Designing a minibinder for a Cupriavidus zinc-finger protein

How can a small helical protein grip a surface where nonpolar side chains, exposed backbone and charges of both signs lie close together? That is the problem posed by this site on a transcription factor zinc-finger domain-containing protein from Cupriavidus. Covering nonpolar groups is generally favorable, but a polar group stripped of its water needs a new partner.

The target sequence, possibly one domain of the protein: MQRITEAVDCALCHMPASRWALRQSSDGYMYDCPACGGRYSIGTSALARAKNGEVPPGLLADVRHAIARGDIPRVGRTASEWHPLDVVGRQDADADL

The starting binder, 93 residues long: NNHHHHLSPEERALIEEKFMKIFEVIKNYKKYSDKELKKILEENKDVLSLSEQFEHMKASLERHIKKVKDKKQRKVFEDYLKGLQYLHDFYNQ

Computed backbone of the complex, before any changes:
């Protein structure tokens, strides 16, 4: 089953990127952002805040750092707080996230 | 070299701001003089580890271009790659 990829601005750095909806039941999107160095996932609540520039200081740097070490980080939050950055996969191994 | 995690939130935010400037320069490199480019790159080369960053971004962008099937979208990323390569070559002068 083919993923539907959109050309968008990265939610964090605003450089050209691609994104697709996460598979089944998973909240949000996967972004593939060359400027960030690879893929990260982001939940719907976190994405809404990121589009308004309402993110914790250093989030972009932390995401880029995780990507540089080969991880696929996930950016998420509840209604009231940001989650610590999770790792949901590896850049070279997890093609279908 | 994982010293990034020992930085305060404010220090990480400053590093983010510096990356955002580099990204803007990549998109708009033709608007900058050689003197301006040299100054920007020299001011950021060590604090951002620009040599490693350019290599990492180039690899990611090349992989991305291979996956993009739409010609108009691929051209956007190819033009972006031209800017990245231009700055990387300039950095290595």
């Amino acid at each position: 089953m083919q993923r539907i990829t959109e050309a968008v601005d990265c939610a964090l750095c605003h450089m050209p990127a691609s994104r697709w909806a996460l598979r089944q039941s998973s909240d949000g999107y996967m972004y593939d952002c060359p400027a960030c160095g690879g893929r990260y996932s982001i939940g719907t609540s976190a994405l809404a805040r990121a589009k308004n520039g309402e993110v914790p200081p250093g989030l972009l740097a932390d995401v880029r750092h995780a990507i540089a070490r080969g991880d696929i980080p996930r950016v998420g939050r509840t209604a009231s707080e940001w989650h610590p950055l999770d790792v949901v996969g590896r850049q070279d191994a997890d093609a279908d996230l | 070299n994982n010293h990034h995690h020992h930085l305060s939130p404010e220090e990480r935010a400053l590093i983010e701001e510096k990356f955002m400037k580099i990204f803007e320069v990549i998109k708009n490199y033709k608007k900058y003089s050689d003197k301006e480019l040299k100054k920007i790159l020299e001011e950021n080369k060590d604090v951002l580890s620009l040599s490693e960053q350019f290599e990492h971004m180039k690899a990611s962008l090349e992989r991305h271009i291979k996956k993009v099937k739409d010609k108009k979208q691929r051209k956007v990323f190819e033009d972006y790659l031209k800017g990245l390569q231009y700055l990387h070559d300039f950095y290595n002068q």

All structures and binding outcomes here are predicted by computation rather than measured in a laboratory. Each design is built on the running best and compared with it.

Problem. What happens when the binder takes His64 to Asn in helix 3 and Gln85 to Glu in helix 4?

Solution. Predicted binding is stronger, and both replacements carry forward. Asn64 keeps histidine's hydrogen bond to target Ser18 and trades packing against target Asp32 and Pro34 for a hydrogen bond to the Asp32 backbone. Position 85 makes no lasting contact either way, so Asn64 is the likelier cause, though it is not tested alone.

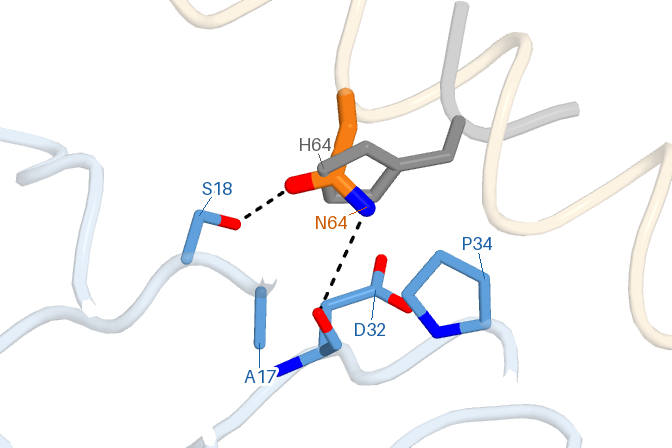
Binder His64 to Asn, with the old side chain gray, the new one orange, and target Ser18, Asp32 and Pro34 blue. Each close-up shows one of several predicted models, with close polar atoms joined by dashes; a bond that most other predictions lack is treated as absent in the text.

Problem. How does the binder respond to Arg12 to Phe in helix 1?

Solution. The modelled interface deteriorates. Arginine touches target Ala61 and forms a salt bridge with Asp62, whereas the ring lies against target His65 and Ala68. The new packing apparently cannot repay the lost charge pair.

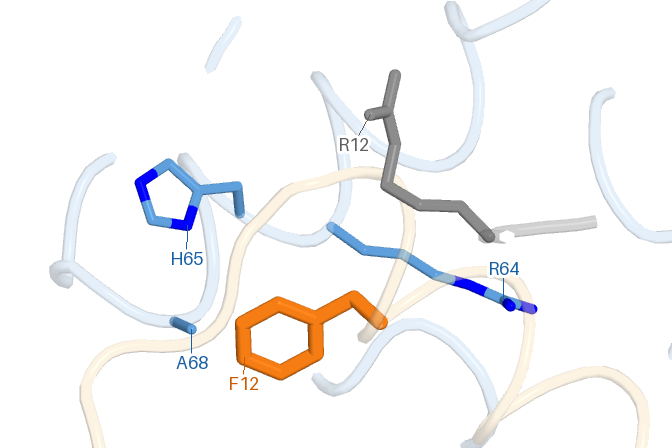
Binder Arg12 to Phe near target Arg64, His65 and Ala68, with the old binder overlaid on the new pose.

Problem. What about Glu16 to Ala in the same helix?

Solution. This design is expected to be a weaker binder. Glutamate rests against target Leu60 and Ala61. Alanine gives up that packing, and a hydrogen bond from its backbone to target Arg64 seems insufficient compensation.

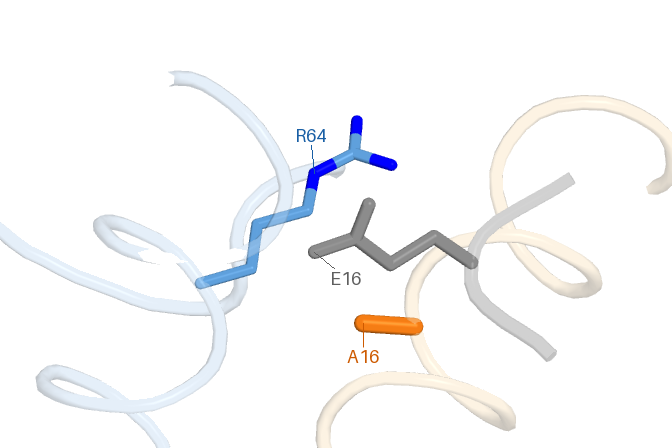
Binder Glu16 to Ala near target Arg64, with the old binder overlaid on the new pose.

Problem. Suppose binder helix 3 takes His56 to Phe and Arg63 to Ala. What follows?

Solution. Predicted binding is much weaker. Phe56 meets target Gly37 and Ala68 as histidine does, but Ala63 loses arginine's salt bridge to target Asp32. That loss probably outweighs any relief of repulsion from target Arg39, although the two replacements cannot be separated.

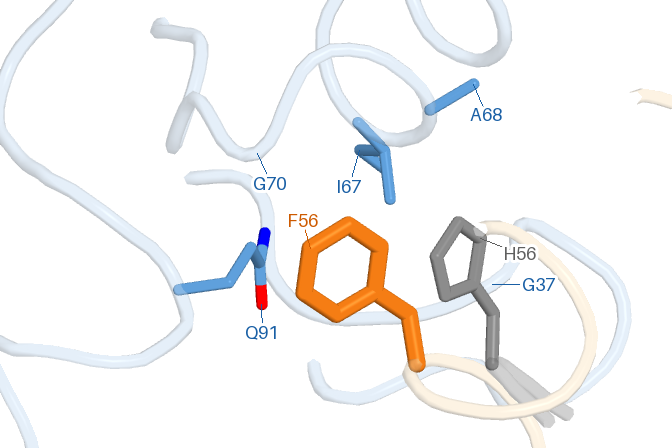
Binder His56 to Phe beside target Gly37, Ile67 and Ala68.

Problem. How do His4 to Thr, in the binder's opening loop, and Arg12 to Leu fare together?

Solution. Predicted binding weakens. Thr4 abandons histidine's packing against target Ala61 and His65 and its hydrogen bond to Asp62. Leu12 touches target Gly58 but forms no salt bridge. Target Asp62 thus loses two partners, and either loss may matter.

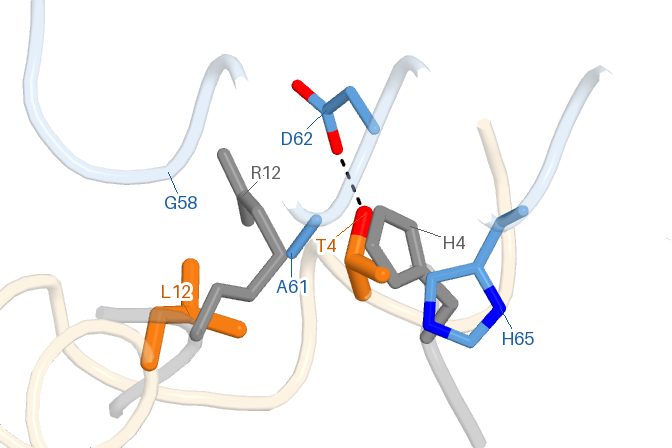
Binder His4 to Thr and Arg12 to Leu, with target Gly58, Ala61, Asp62 and His65.

Problem. What comes of Asn2 to His, in that same loop, with Glu16 to Phe?

Solution. The modelled interface deteriorates sharply. Position 2 has no stable contact before or after. Phe16 keeps target Leu60 but exchanges Ala61 for Cys13, while binder Met20 loses both Cys13 and Leu60, suggesting that the ring displaces its neighbor.

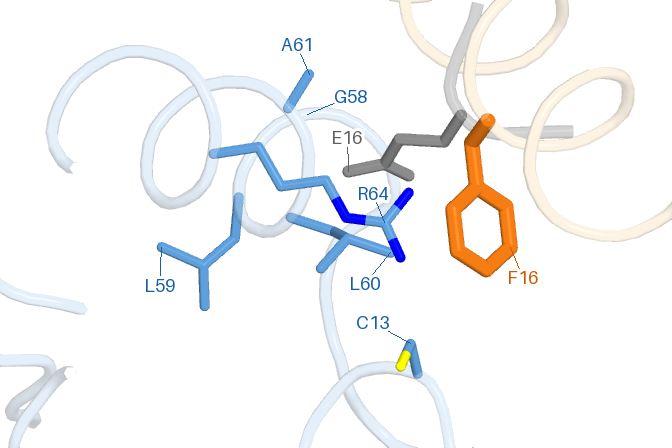
Binder Glu16 to Phe among target Cys13, Leu60 and Ala61.

Problem. What does Arg12 to Lys do for the binder?

Solution. The design is expected to be a stronger binder and becomes the running best. Lysine preserves the salt bridge to target Asp62 and extends packing from Ala61 to Gly58 and Asp62. Set beside phenylalanine and leucine, it suggests that positive charge matters here, with lysine the closer fit.

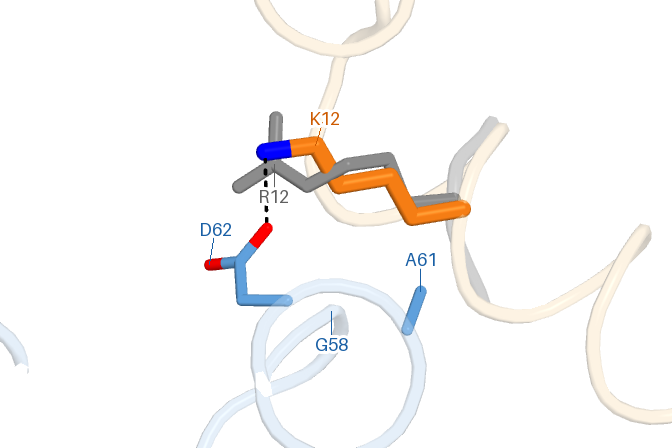
Binder Arg12 to Lys beside target Gly58, Ala61 and Asp62.

Problem. And Glu24 to Arg, farther along binder helix 1?

Solution. Predicted binding is weaker. Glutamate only grazes target Met15, and arginine finds no steady partner. Binder His4 and Pro9 also lose contacts, but the local change does not readily explain the result.

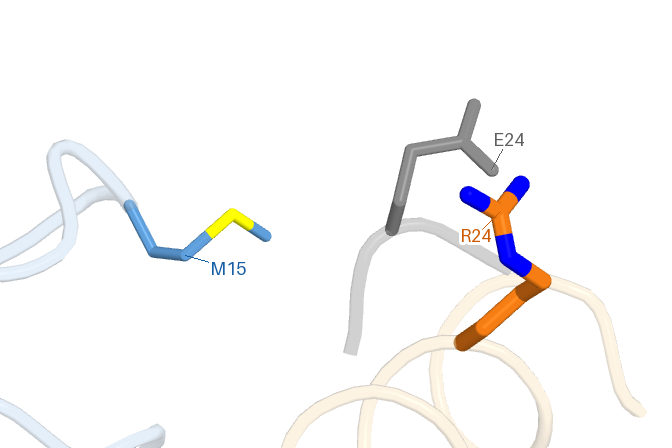
Binder Glu24 to Arg near target Met15.

Problem. What if the binder combines Asn64 to Glu in helix 3 with Phe77 to Leu in helix 4?

Solution. A far weaker binder is expected. Glu64 loses the hydrogen bonds to target Ser18 and Asp32 and puts a negative charge beside that aspartate. Leu77 gives up the ring's packing against target Pro16 and Ala17 and merely brushes Pro34. Both replacements plausibly contribute.

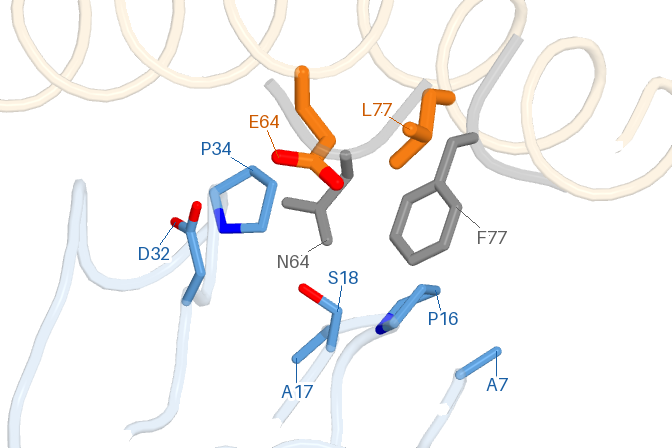
Binder Asn64 to Glu and Phe77 to Leu, with target Pro16, Ala17, Ser18, Asp32 and Pro34.

Problem. How does Phe19 to Glu in binder helix 1 compare?

Solution. Predicted binding is about the same, and Phe19 stays. Both side chains lie against target Arg64, and glutamate adds a salt bridge to it. The cost of drawing a charge out of water may cancel that gain.

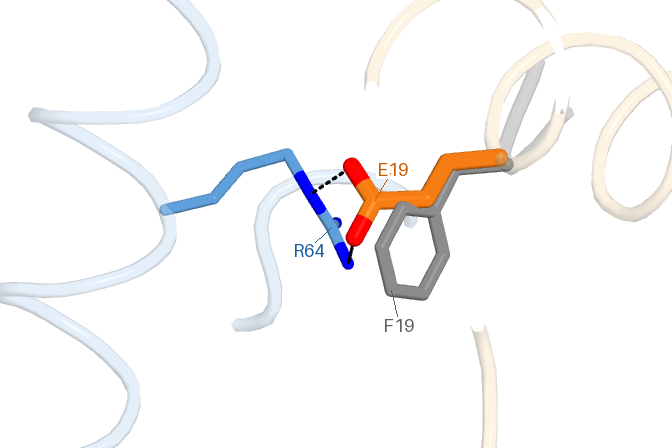
Binder Phe19 to Glu beside target Arg64.

Problem. What results from Lys12 to Tyr in binder helix 1 together with Lys67 to Gln in helix 3?

Solution. The modelled interface deteriorates. Gln67 keeps contact with target Thr5 and removes a like charge near target Arg3. However, Tyr12 leaves target Gly58, Ala61 and Asp62 for His65, and binder His4 loses its contacts. The missing salt bridge is again a likely cost.

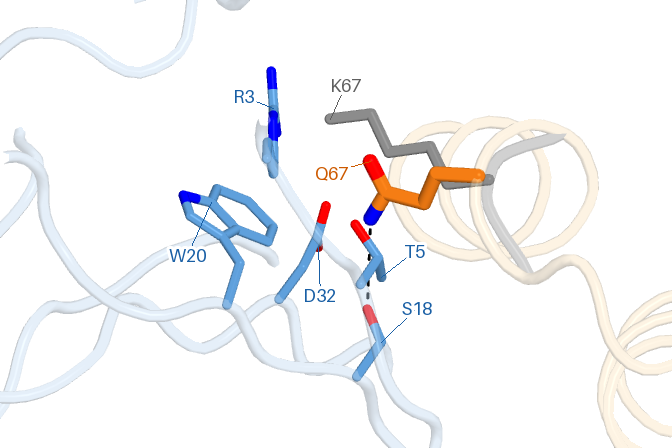
Binder Lys67 to Gln near target Arg3 and Thr5.

Problem. What is the effect of His4 to Tyr in the binder's opening loop?

Solution. Predicted binding is essentially unchanged, so His4 remains. Tyrosine retains the packing against target Ala61 and His65 and the hydrogen bond to Asp62, adding bonds to the backbone of Ala61 and Asp62. Extra contacts need not bring a net gain.

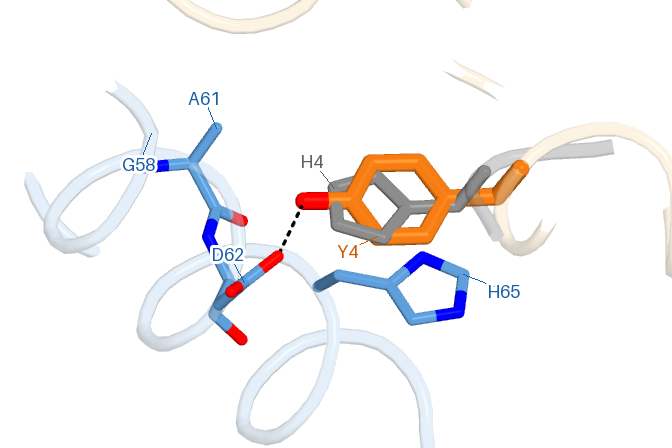
Binder His4 to Tyr beside target Ala61, Asp62 and His65.

Problem. How does the binder fare with Glu16 to Phe alone?

Solution. Predicted binding is far weaker. The ring again trades target Ala61 for Cys13, which binder Met20 loses, and binder His4 lets go of target Ala61 and Asp62. This replacement could therefore account for the earlier result without Asn2 to His.

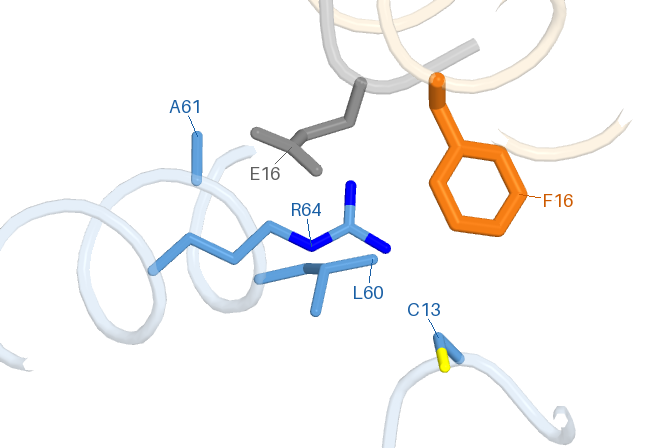
Binder Glu16 to Phe with target Cys13, Leu60, Ala61 and Arg64.

Problem. What happens when the binder takes Phe19 to Met and Asn64 to Lys?

Solution. It is expected to be a weaker binder. Met19 scarcely reaches target Arg64, where phenylalanine packs. Lys64 keeps a hydrogen bond to target Ser18 and gains a salt bridge to Asp32, but loses the bond to its backbone. Either loss could outweigh the new charge pair.

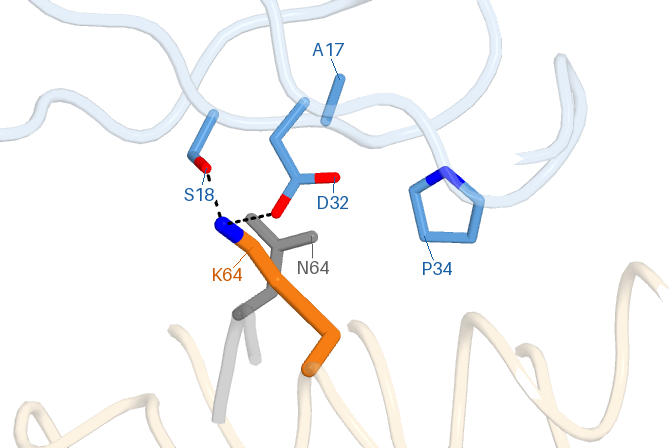
Binder Asn64 to Lys beside target Ser18, Asp32 and Pro34.

Problem. What about Glu16 to Ala in binder helix 1 with Val68 to Tyr in the loop after helix 3?

Solution. The modelled interface deteriorates greatly. In the running best, Glu16 meets target Leu60 and Ala61, and Val68 meets target Ala7. The new design cannot be placed reliably on the target, so its contacts offer no explanation.

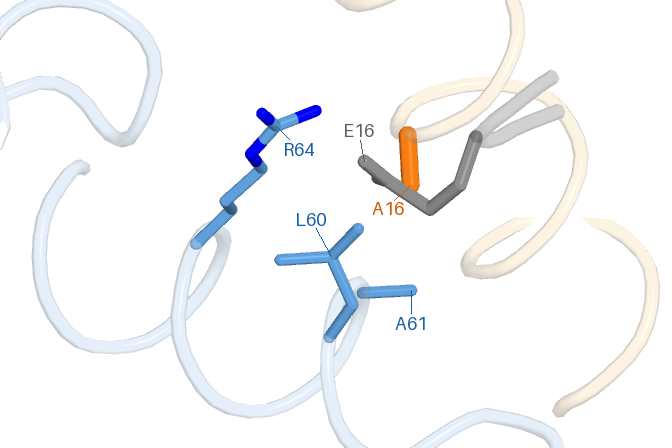
Binder Glu16 to Ala near target Leu60, Ala61 and Arg64.

Problem. What follows from Lys18 to Ser in binder helix 1 with His56 to Gln in helix 3?

Solution. The modelled interface improves, and both replacements are kept. Position 18 has no steady partner in either form. Gln56 exchanges packing against target Gly37 and Ala68 for a hydrogen bond to the Ile67 backbone. Binder Leu7 and Ile15 gain contact with target His65 as binder His4 withdraws. The new bond may help, but neither replacement is tested alone.

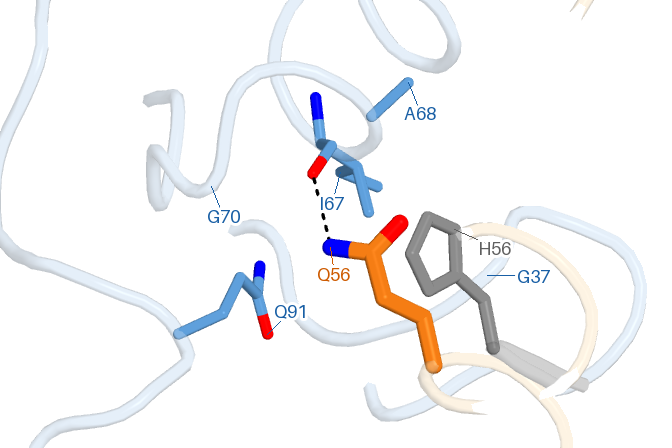
Binder His56 to Gln beside target Gly37, Ile67 and Ala68.

This design is the best overall, with predicted binding far stronger than at the start and a confidently modelled interface. It carries Arg12 to Lys, Lys18 to Ser, His56 to Gln, His64 to Asn and Gln85 to Glu.

Its sequence: NNHHHHLSPEEKALIEESFMKIFEVIKNYKKYSDKELKKILEENKDVLSLSEQFEQMKASLERNIKKVKDKKQRKVFEDYLKGLEYLHDFYNQ

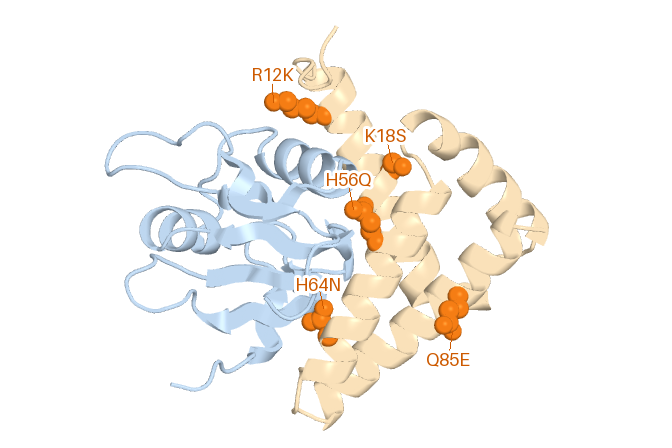
The whole final complex, with the target pale blue, the binder pale orange and the replaced side chains as orange spheres.

What, then, does this target want? The predictions favor a positive side chain at binder position 12, preferably lysine, facing target Asp62, and glutamate at 16 against target Ala61. In helix 3 they favor designs whose amides, Gln56 and Asn64, bond to target backbone, with Arg63 pairing with target Asp32. Binder Phe23, Phe77 and Tyr80 cover the nonpolar patch of target Met15, Pro16 and Pro34, while position 19 accepts phenylalanine or glutamate against target Arg64. The predictions disfavor uncharged, bulky residues at 12, alanine or phenylalanine at 16, and arginine at 24. Less certainly, since these come from paired replacements, they also disfavor either charge at 64 and smaller side chains at 63 and 77.